Mutations in a nanobody directed at a clostridial Hpt domain

The nanobody covers a mostly helical surface on an Hpt domain-containing protein from an unclassified Clostridium. Two stretches of the target chain form this surface, which mixes nonpolar side chains with basic and other polar ones. All structures and outcomes here come from prediction rather than measurement, and real binding may differ.

Target sequence: MNENFKTALVEAGVDVEGSIRRFCGNEGLYEKFLMKFLADDNFDKMEPAFRDNDFDTALIAAHTLKGVSANLGINRVYEIASEIVNLIRNEKYEDAKGLYNNFENAYKEIYQIIEHEQR

Starting nanobody sequence: EVQLVESGGGLVQPGGSLRLSCAASGRTSSIFLLGWFRQAPGKGRELVASIFTSDDSTYYPDSVEGRFTISRDNAKRMVYLQMNSLRAEDTAVYYCAALSADSDGDAFRYWGQGTQVTVSS

Residues are numbered sequentially along each chain, not by an antibody scheme. Every mutation is in the binder, and each trial is built on and compared with the running best, initially the starting nanobody.

Trial 1. Methionine goes in place of Ala101, a CDR3 residue that grazes target Gly67. The variant underperforms in silico and is dropped. Met101 lies against target Gly67 and Val68, but binder Phe32 loses target Val68, and binder Ser100 loses its backbone hydrogen bond to target Asn71. The added contact may not repay these losses.

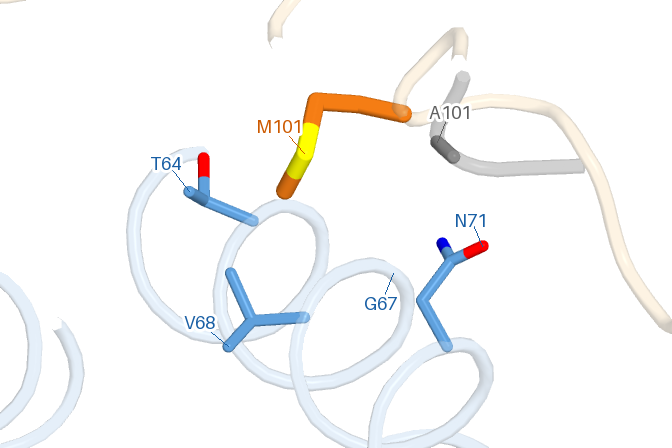
Methionine in place of Ala101 near target Thr64, Gly67, Val68 and Asn71, with the old side chain gray, the new one orange and target residues blue. Throughout, dashed lines are the polar contacts of just the one model drawn; only those that persist from model to model count as bonds in the text.

Trial 2. Glutamine is put in place of Asp106, which sits in CDR3 and brushes target Arg22. In silico, the mutant outperforms the starting design and becomes the running best. Gln106 makes only light contact with target Arg22 and Asn71, too little to explain the gain.

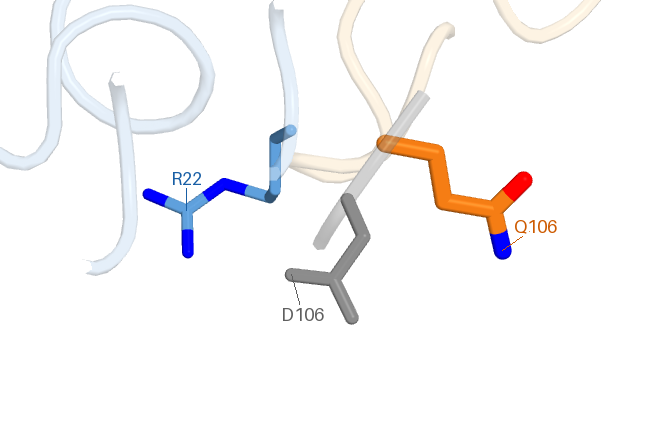
Glutamine in place of Asp106 near target Arg22, with the old binder laid onto the new pose.

Trial 3. Aspartate goes in place of Phe52, whose ring in CDR2 rests against target Leu29, Lys32, Phe33 and Lys36. This design underperforms by a wide margin in silico and is discarded. It cannot be placed reliably on the target. Despite the nearby lysines, a short charged group probably cannot replace a ring that covers nonpolar surface, including the lysines' hydrocarbon stems.

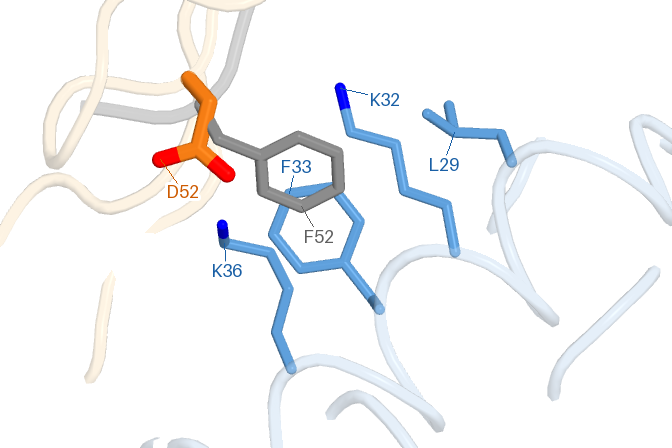
Aspartate in place of Phe52, with target Leu29, Lys32, Phe33 and Lys36.

Trial 4. The mutation is arginine in place of Tyr59, a CDR2 residue lying over target Gly28 and Leu29. The result underperforms heavily in silico, so tyrosine stays. Arg59 reaches the same two residues. A flexible cation may cover them less well than a flat ring, and may be repelled by nearby target Lys32.

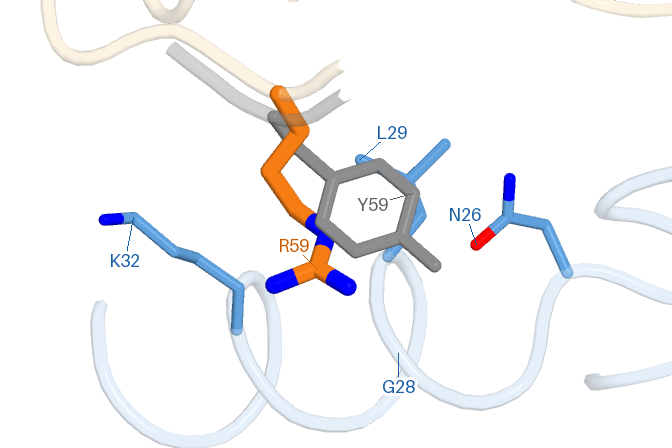
Arginine in place of Tyr59, with target Asn26, Gly28, Leu29 and Lys32.

Trial 5. Arginine is tried in place of Gln106, which skims target Arg22 and Asn71. The two designs perform about equally in silico, and glutamine is retained. Arg106 has the same faint contacts, suggesting a peripheral position that can accept even a positive charge.

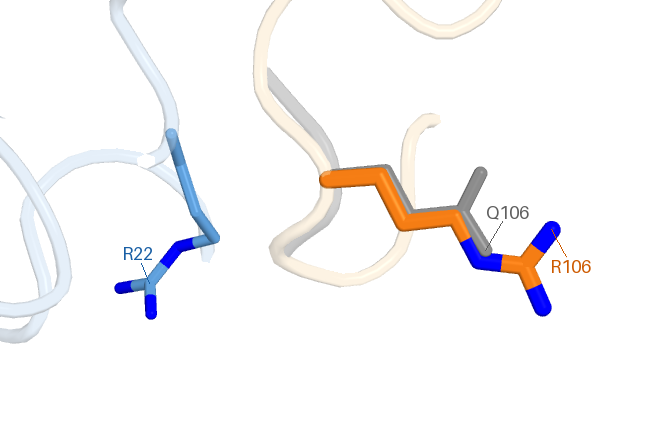
Arginine in place of Gln106, near target Arg22.

Trial 6. This trial puts tyrosine in place of Asp55, isoleucine in place of Leu99 and histidine in place of Ser100. In CDR2, Asp55 forms a salt bridge with target Lys36. In CDR3, Leu99 meets target Phe23, Phe33 and Asn71, and Ser100 has a backbone hydrogen bond to that asparagine. The combination strongly underperforms in silico and is set aside. Its position on the target is uncertain. Losing the salt bridge could contribute, but no mutation is isolated.

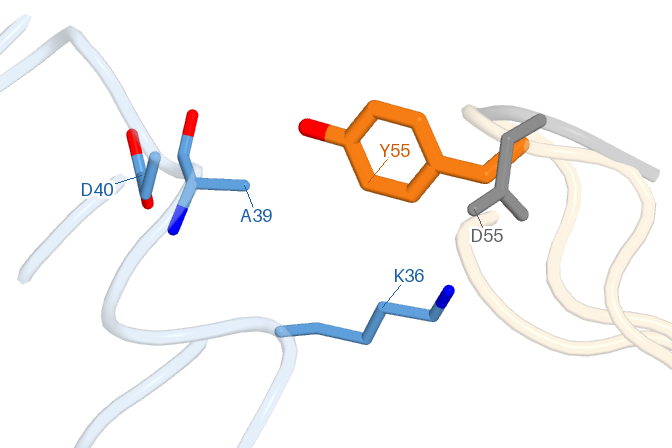
Tyrosine in place of Asp55 near target Lys36, Ala39 and Asp40, with the variant laid onto the earlier design's pose.

Trial 7. Aspartate goes in place of Phe32, serine in place of Thr58 and isoleucine in place of Ser103. Binder Phe32, in CDR1, contacts target Phe33, Thr64 and Val68. Thr58 in CDR2 has a backbone hydrogen bond to target Lys32, and Ser103 in CDR3 grazes target Asn71. In silico, the variant greatly underperforms and is rejected. Asp32 finds no stable partner, Ser58 only brushes the lysine, and Ile103 remains marginal. Binder Leu47 and Tyr59 gain contacts, but Phe52 loses target Leu29 and Gly105 loses its hydrogen bond to target Arg22. A charge facing nonpolar surface is one plausible cause among several.

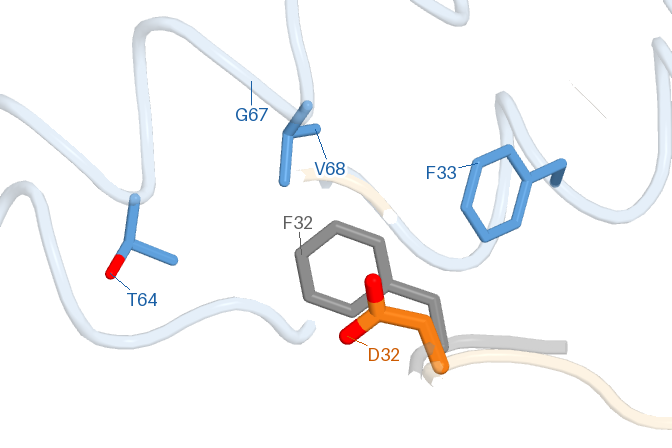
Aspartate in place of Phe32, with target Phe33, Thr64, Gly67 and Val68.

Trial 8. The mutations are lysine in place of Leu33, aspartate in place of Thr58 and lysine in place of Tyr59. Leu33, in CDR1, touches target Leu29, as does Tyr59, which also covers target Gly28. Thr58 has its backbone hydrogen bond to target Lys32. Together they underperform severely in silico, and none is kept. No dependable arrangement of the complex emerges, perhaps because charges now crowd the nonpolar target Leu29.

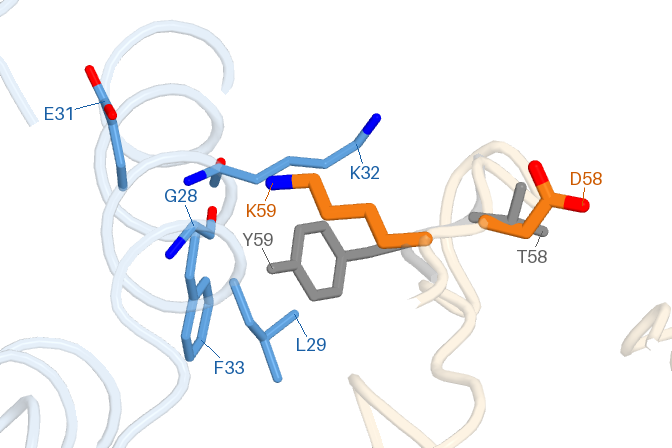
Lysine in place of Tyr59 and aspartate in place of Thr58 near target Gly28, Leu29 and Lys32, with the variant laid onto the earlier design's pose.

Trial 9. Alanine goes in place of Gly105, a CDR3 residue with a backbone hydrogen bond to target Arg22. Performance in silico is essentially unchanged, and glycine stays. Ala105 rests against target Ala70 instead, while binder Ser100 loses its hydrogen bond to target Asn71. The nonpolar gain may roughly offset the polar losses.

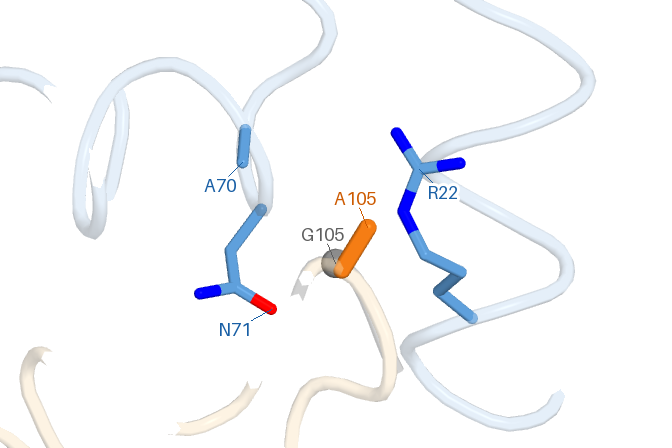
Alanine in place of Gly105, with target Arg22, Ala70 and Asn71.

Trial 10. Leucine is put in place of Ala101, which has only slight contact with target Gly67. This variant outperforms the running best in silico and replaces it. Leu101 settles against target Gly67 and Val68, and binder Asp104 gains a salt bridge with target Lys66. Binder Phe32 loses target Thr64 and Val68, and Ser100 loses its hydrogen bond. Methionine reached the same residues, so the difference may lie in leucine's more compact shape or in the new salt bridge.

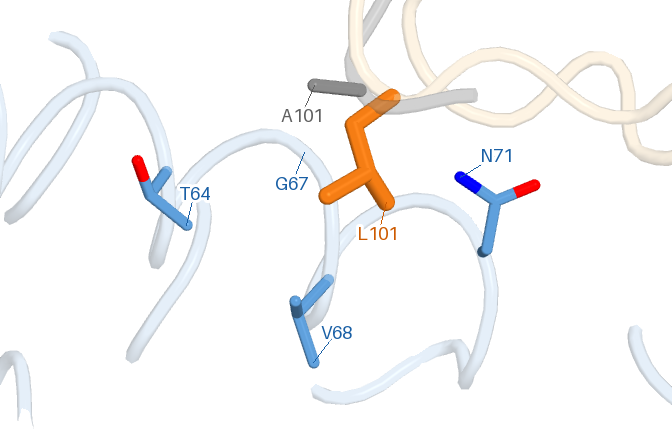
Leucine in place of Ala101, with target Thr64, Gly67, Val68 and Asn71.

Trial 11. CDR3 receives histidine in place of Leu101, tyrosine in place of Asp104 and aspartate in place of Ala107. Leu101 covers target Gly67 and Val68, and Asp104 pairs with target Lys66. Ala107 lies against target Arg22 and has a backbone hydrogen bond to target Asn71. The design underperforms markedly in silico and is dropped. The model cannot position it with confidence, possibly because nonpolar contacts and a charge pair are disturbed at once.

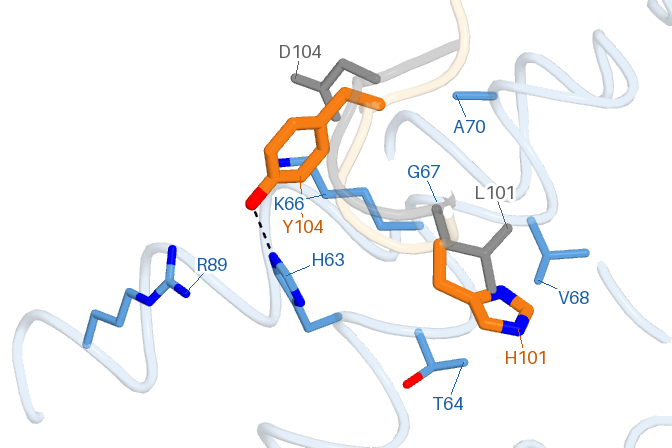
Histidine in place of Leu101 and tyrosine in place of Asp104, with target His63, Lys66, Gly67, Val68 and Arg89.

Trial 12. Tryptophan goes in place of both Phe52 and Ser57, and leucine in place of Asp102. Phe52 spans target Leu29, Lys32, Phe33 and Lys36, while its CDR2 neighbor Ser57 hydrogen-bonds to that last lysine. Asp102, in CDR3, brushes target His63. In silico, this set underperforms by a large margin and is not kept. The binder has no well-defined placement. Two bulky rings may overcrowd CDR2, although the leucine cannot be excluded as a cause.

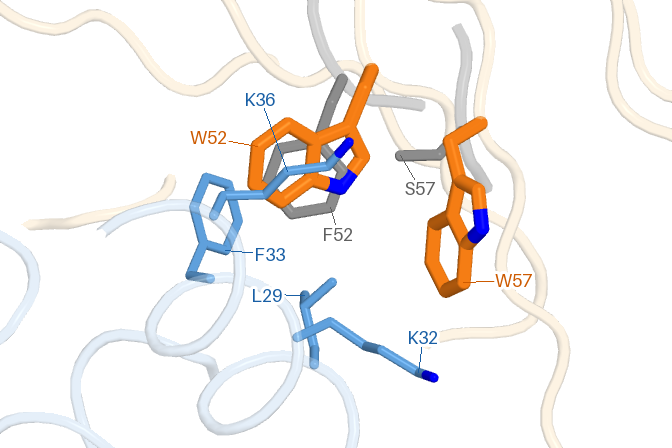
Tryptophan in place of Phe52 and Ser57, with target Leu29, Lys32, Phe33 and Lys36.

Trial 13. Aspartate is tried in place of Ser57, the hydrogen-bonding partner of target Lys36. The mutant roughly matches the running best in silico and is not adopted. Asp57 lies against target Lys32 and Lys36 and forms salt bridges with both, while binder Thr58 loses its backbone hydrogen bond. That loss, and the cost of stripping water from charges, may cancel the benefit.

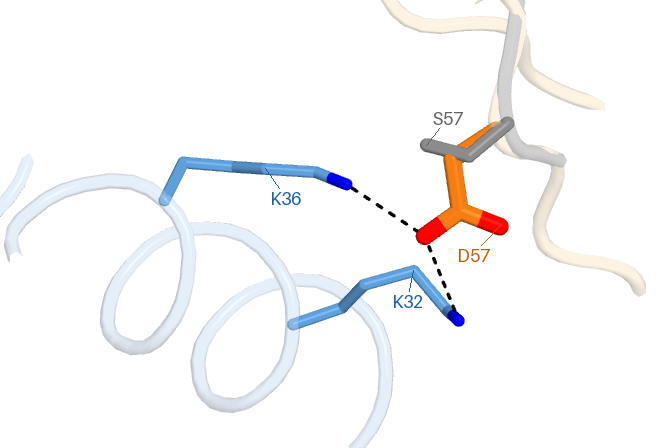
Aspartate in place of Ser57, with target Lys32 and Lys36.

Trial 14. Isoleucine goes in place of Leu101, which rests against target Gly67 and Val68. The isomer underperforms in silico, so leucine remains. Ile101 contacts target His63 and Thr64 instead. Binder Phe32 regains target Thr64 and Val68, but the Asp104 salt bridge disappears. Branching closer to the backbone may shift how the loop sits.

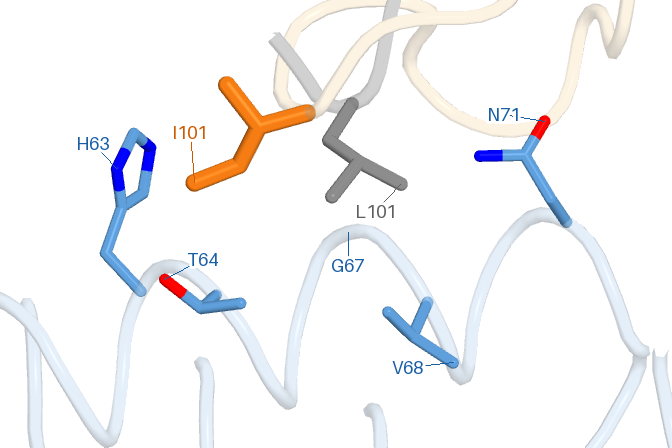
Isoleucine in place of Leu101, with target His63, Thr64, Gly67, Val68 and Asn71.

Trial 15. The mutation is phenylalanine in place of Leu99, which now touches target Phe23 and Asn71. It underperforms sharply in silico and is discarded. The ring keeps both contacts and adds target Phe33, but the binder loses the Asp104 salt bridge and the backbone hydrogen bonds from Gly105 to target Arg22 and from Ala107 to target Asn71. The extra bulk probably displaces the rest of CDR3.

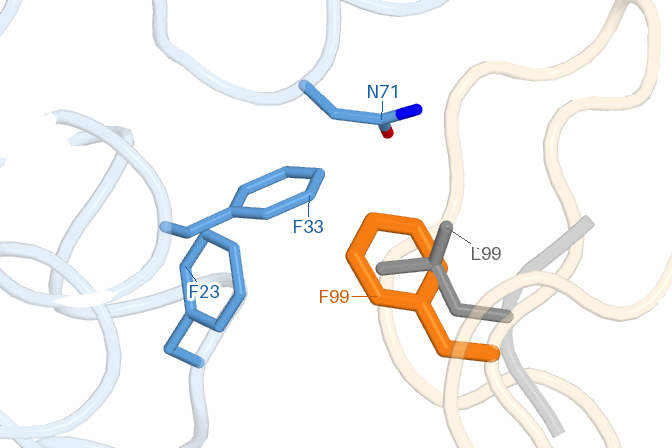
Phenylalanine in place of Leu99, with target Phe23, Phe33 and Asn71.

Trial 16. Leucine is put in place of binder Phe32, now in contact with target Phe33 and Lys36. In silico there is little difference, and the running best stands. Leu32 retains only the phenylalanine contact. Binder Ser100 recovers its hydrogen bond, Leu101 moves from target Val68 to Thr64, and the Asp104 salt bridge is lost. A nonpolar side chain without a ring appears sufficient here.

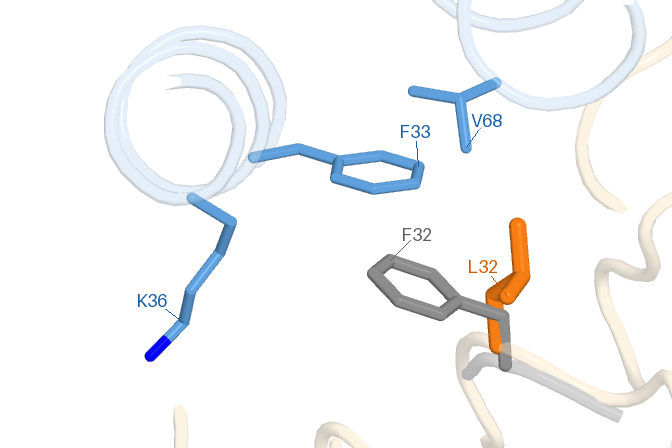
Leucine in place of Phe32, with target Phe33, Lys36 and Val68.

Trial 17. This trial places isoleucine in place of Phe32, arginine in place of Leu99 and leucine in place of Gly105. The original residues meet target Phe33 and Lys36, target Phe23 and Asn71, and target Arg22, respectively, the last through a backbone hydrogen bond. The variant underperforms drastically in silico and is rejected. No reliable complex is predicted. A long cation beside target Phe23 could be responsible, as could either other mutation.

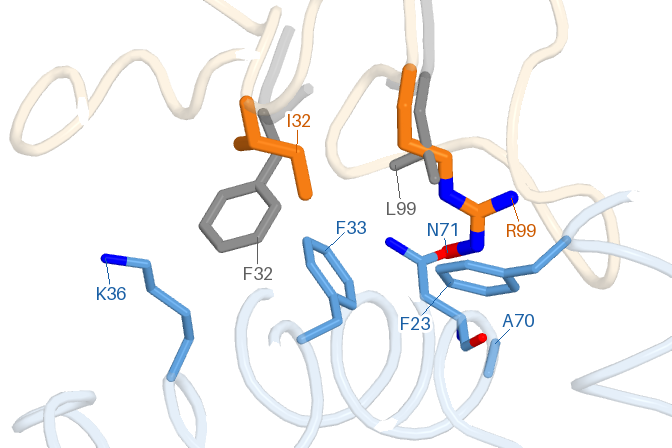
Arginine in place of Leu99 and isoleucine in place of Phe32, with target Phe23, Phe33, Lys36 and Asn71.

Trial 18. Leucine goes in place of Phe32, and isoleucine in place of both Leu33 and Leu99. Beforehand, these binder residues contact target Phe33 and Lys36, target Leu29, and target Phe23 and Asn71, respectively. The combination outperforms the running best in silico and is carried forward. Leu32 and Ile33 both meet target Phe33, Ile99 keeps its predecessor's partners, and binder Ser50 picks up target Leu29. As in trial 16, Ser100 regains its hydrogen bond, Leu101 trades target Val68 for Thr64, and the Asp104 salt bridge goes. Leu32 alone changed little, so the gain probably involves one or both isoleucines.

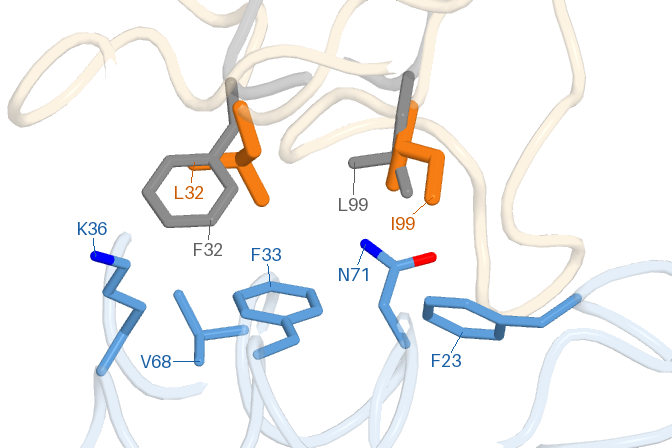
Isoleucine in place of Leu99 and leucine in place of Phe32, with target Phe23, Phe33, Lys36, Val68 and Asn71.

Trial 19. Lysine is tried alone in place of Tyr59, which covers target Gly28 and Leu29. In silico, the mutant underperforms by a wide margin and is dropped. Its placement on the target is unresolved. As with arginine, a flexible cation seems a poor substitute for the ring, and this mutation may have been enough to account for trial 8.

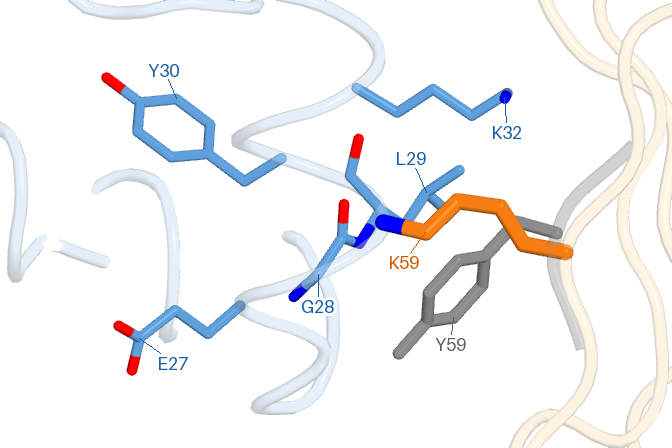
Lysine in place of Tyr59 near target Gly28, Leu29 and Lys32, with the variant laid onto the earlier design's pose.

The best design overall comes from trial 18 and carries Leu32, Ile33, Ile99, Leu101 and Gln106. It far outperforms the starting nanobody in silico, and its interface is predicted with confidence.

Final nanobody sequence: EVQLVESGGGLVQPGGSLRLSCAASGRTSSILILGWFRQAPGKGRELVASIFTSDDSTYYPDSVEGRFTISRDNAKRMVYLQMNSLRAEDTAVYYCAAISLDSDGQAFRYWGQGTQVTVSS

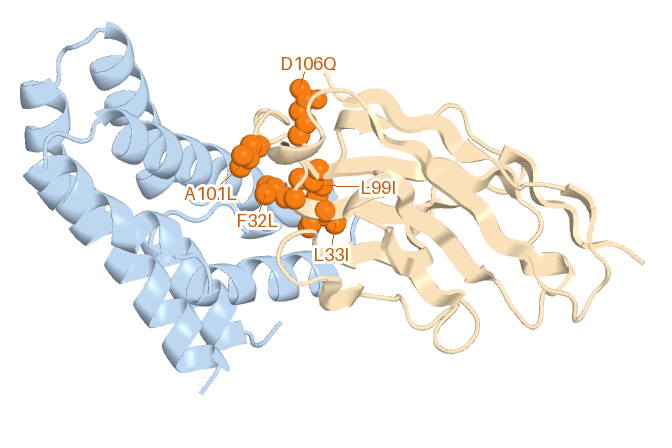
The final complex, with the target pale blue, the binder pale orange and side chains that differ from the start as orange spheres.

The predictions favor a binder that covers target Phe23, Leu29 and Phe33 with closely fitting nonpolar side chains. These include phenylalanine at binder position 52, tyrosine at 59, and aliphatic residues at 32, 33 and 99. At 101, against the helix bearing target Thr64 and Gly67, leucine is preferred to alanine, methionine or isoleucine, and at 106 glutamine is preferred to aspartate.

Polar contacts surround this core in the model. Binder Asp55 and Ser57 engage target Lys36, while Ser100, Gly105 and Ala107 form backbone hydrogen bonds with target Asn71 and Arg22. Additional salt bridges do not reliably help. The predictions weigh most clearly against aspartate at 52, arginine or lysine at 59 and phenylalanine at 99. Charges at 32, 33 and 99 and paired tryptophans in CDR2 also look unfavorable, though these appear only alongside other mutations.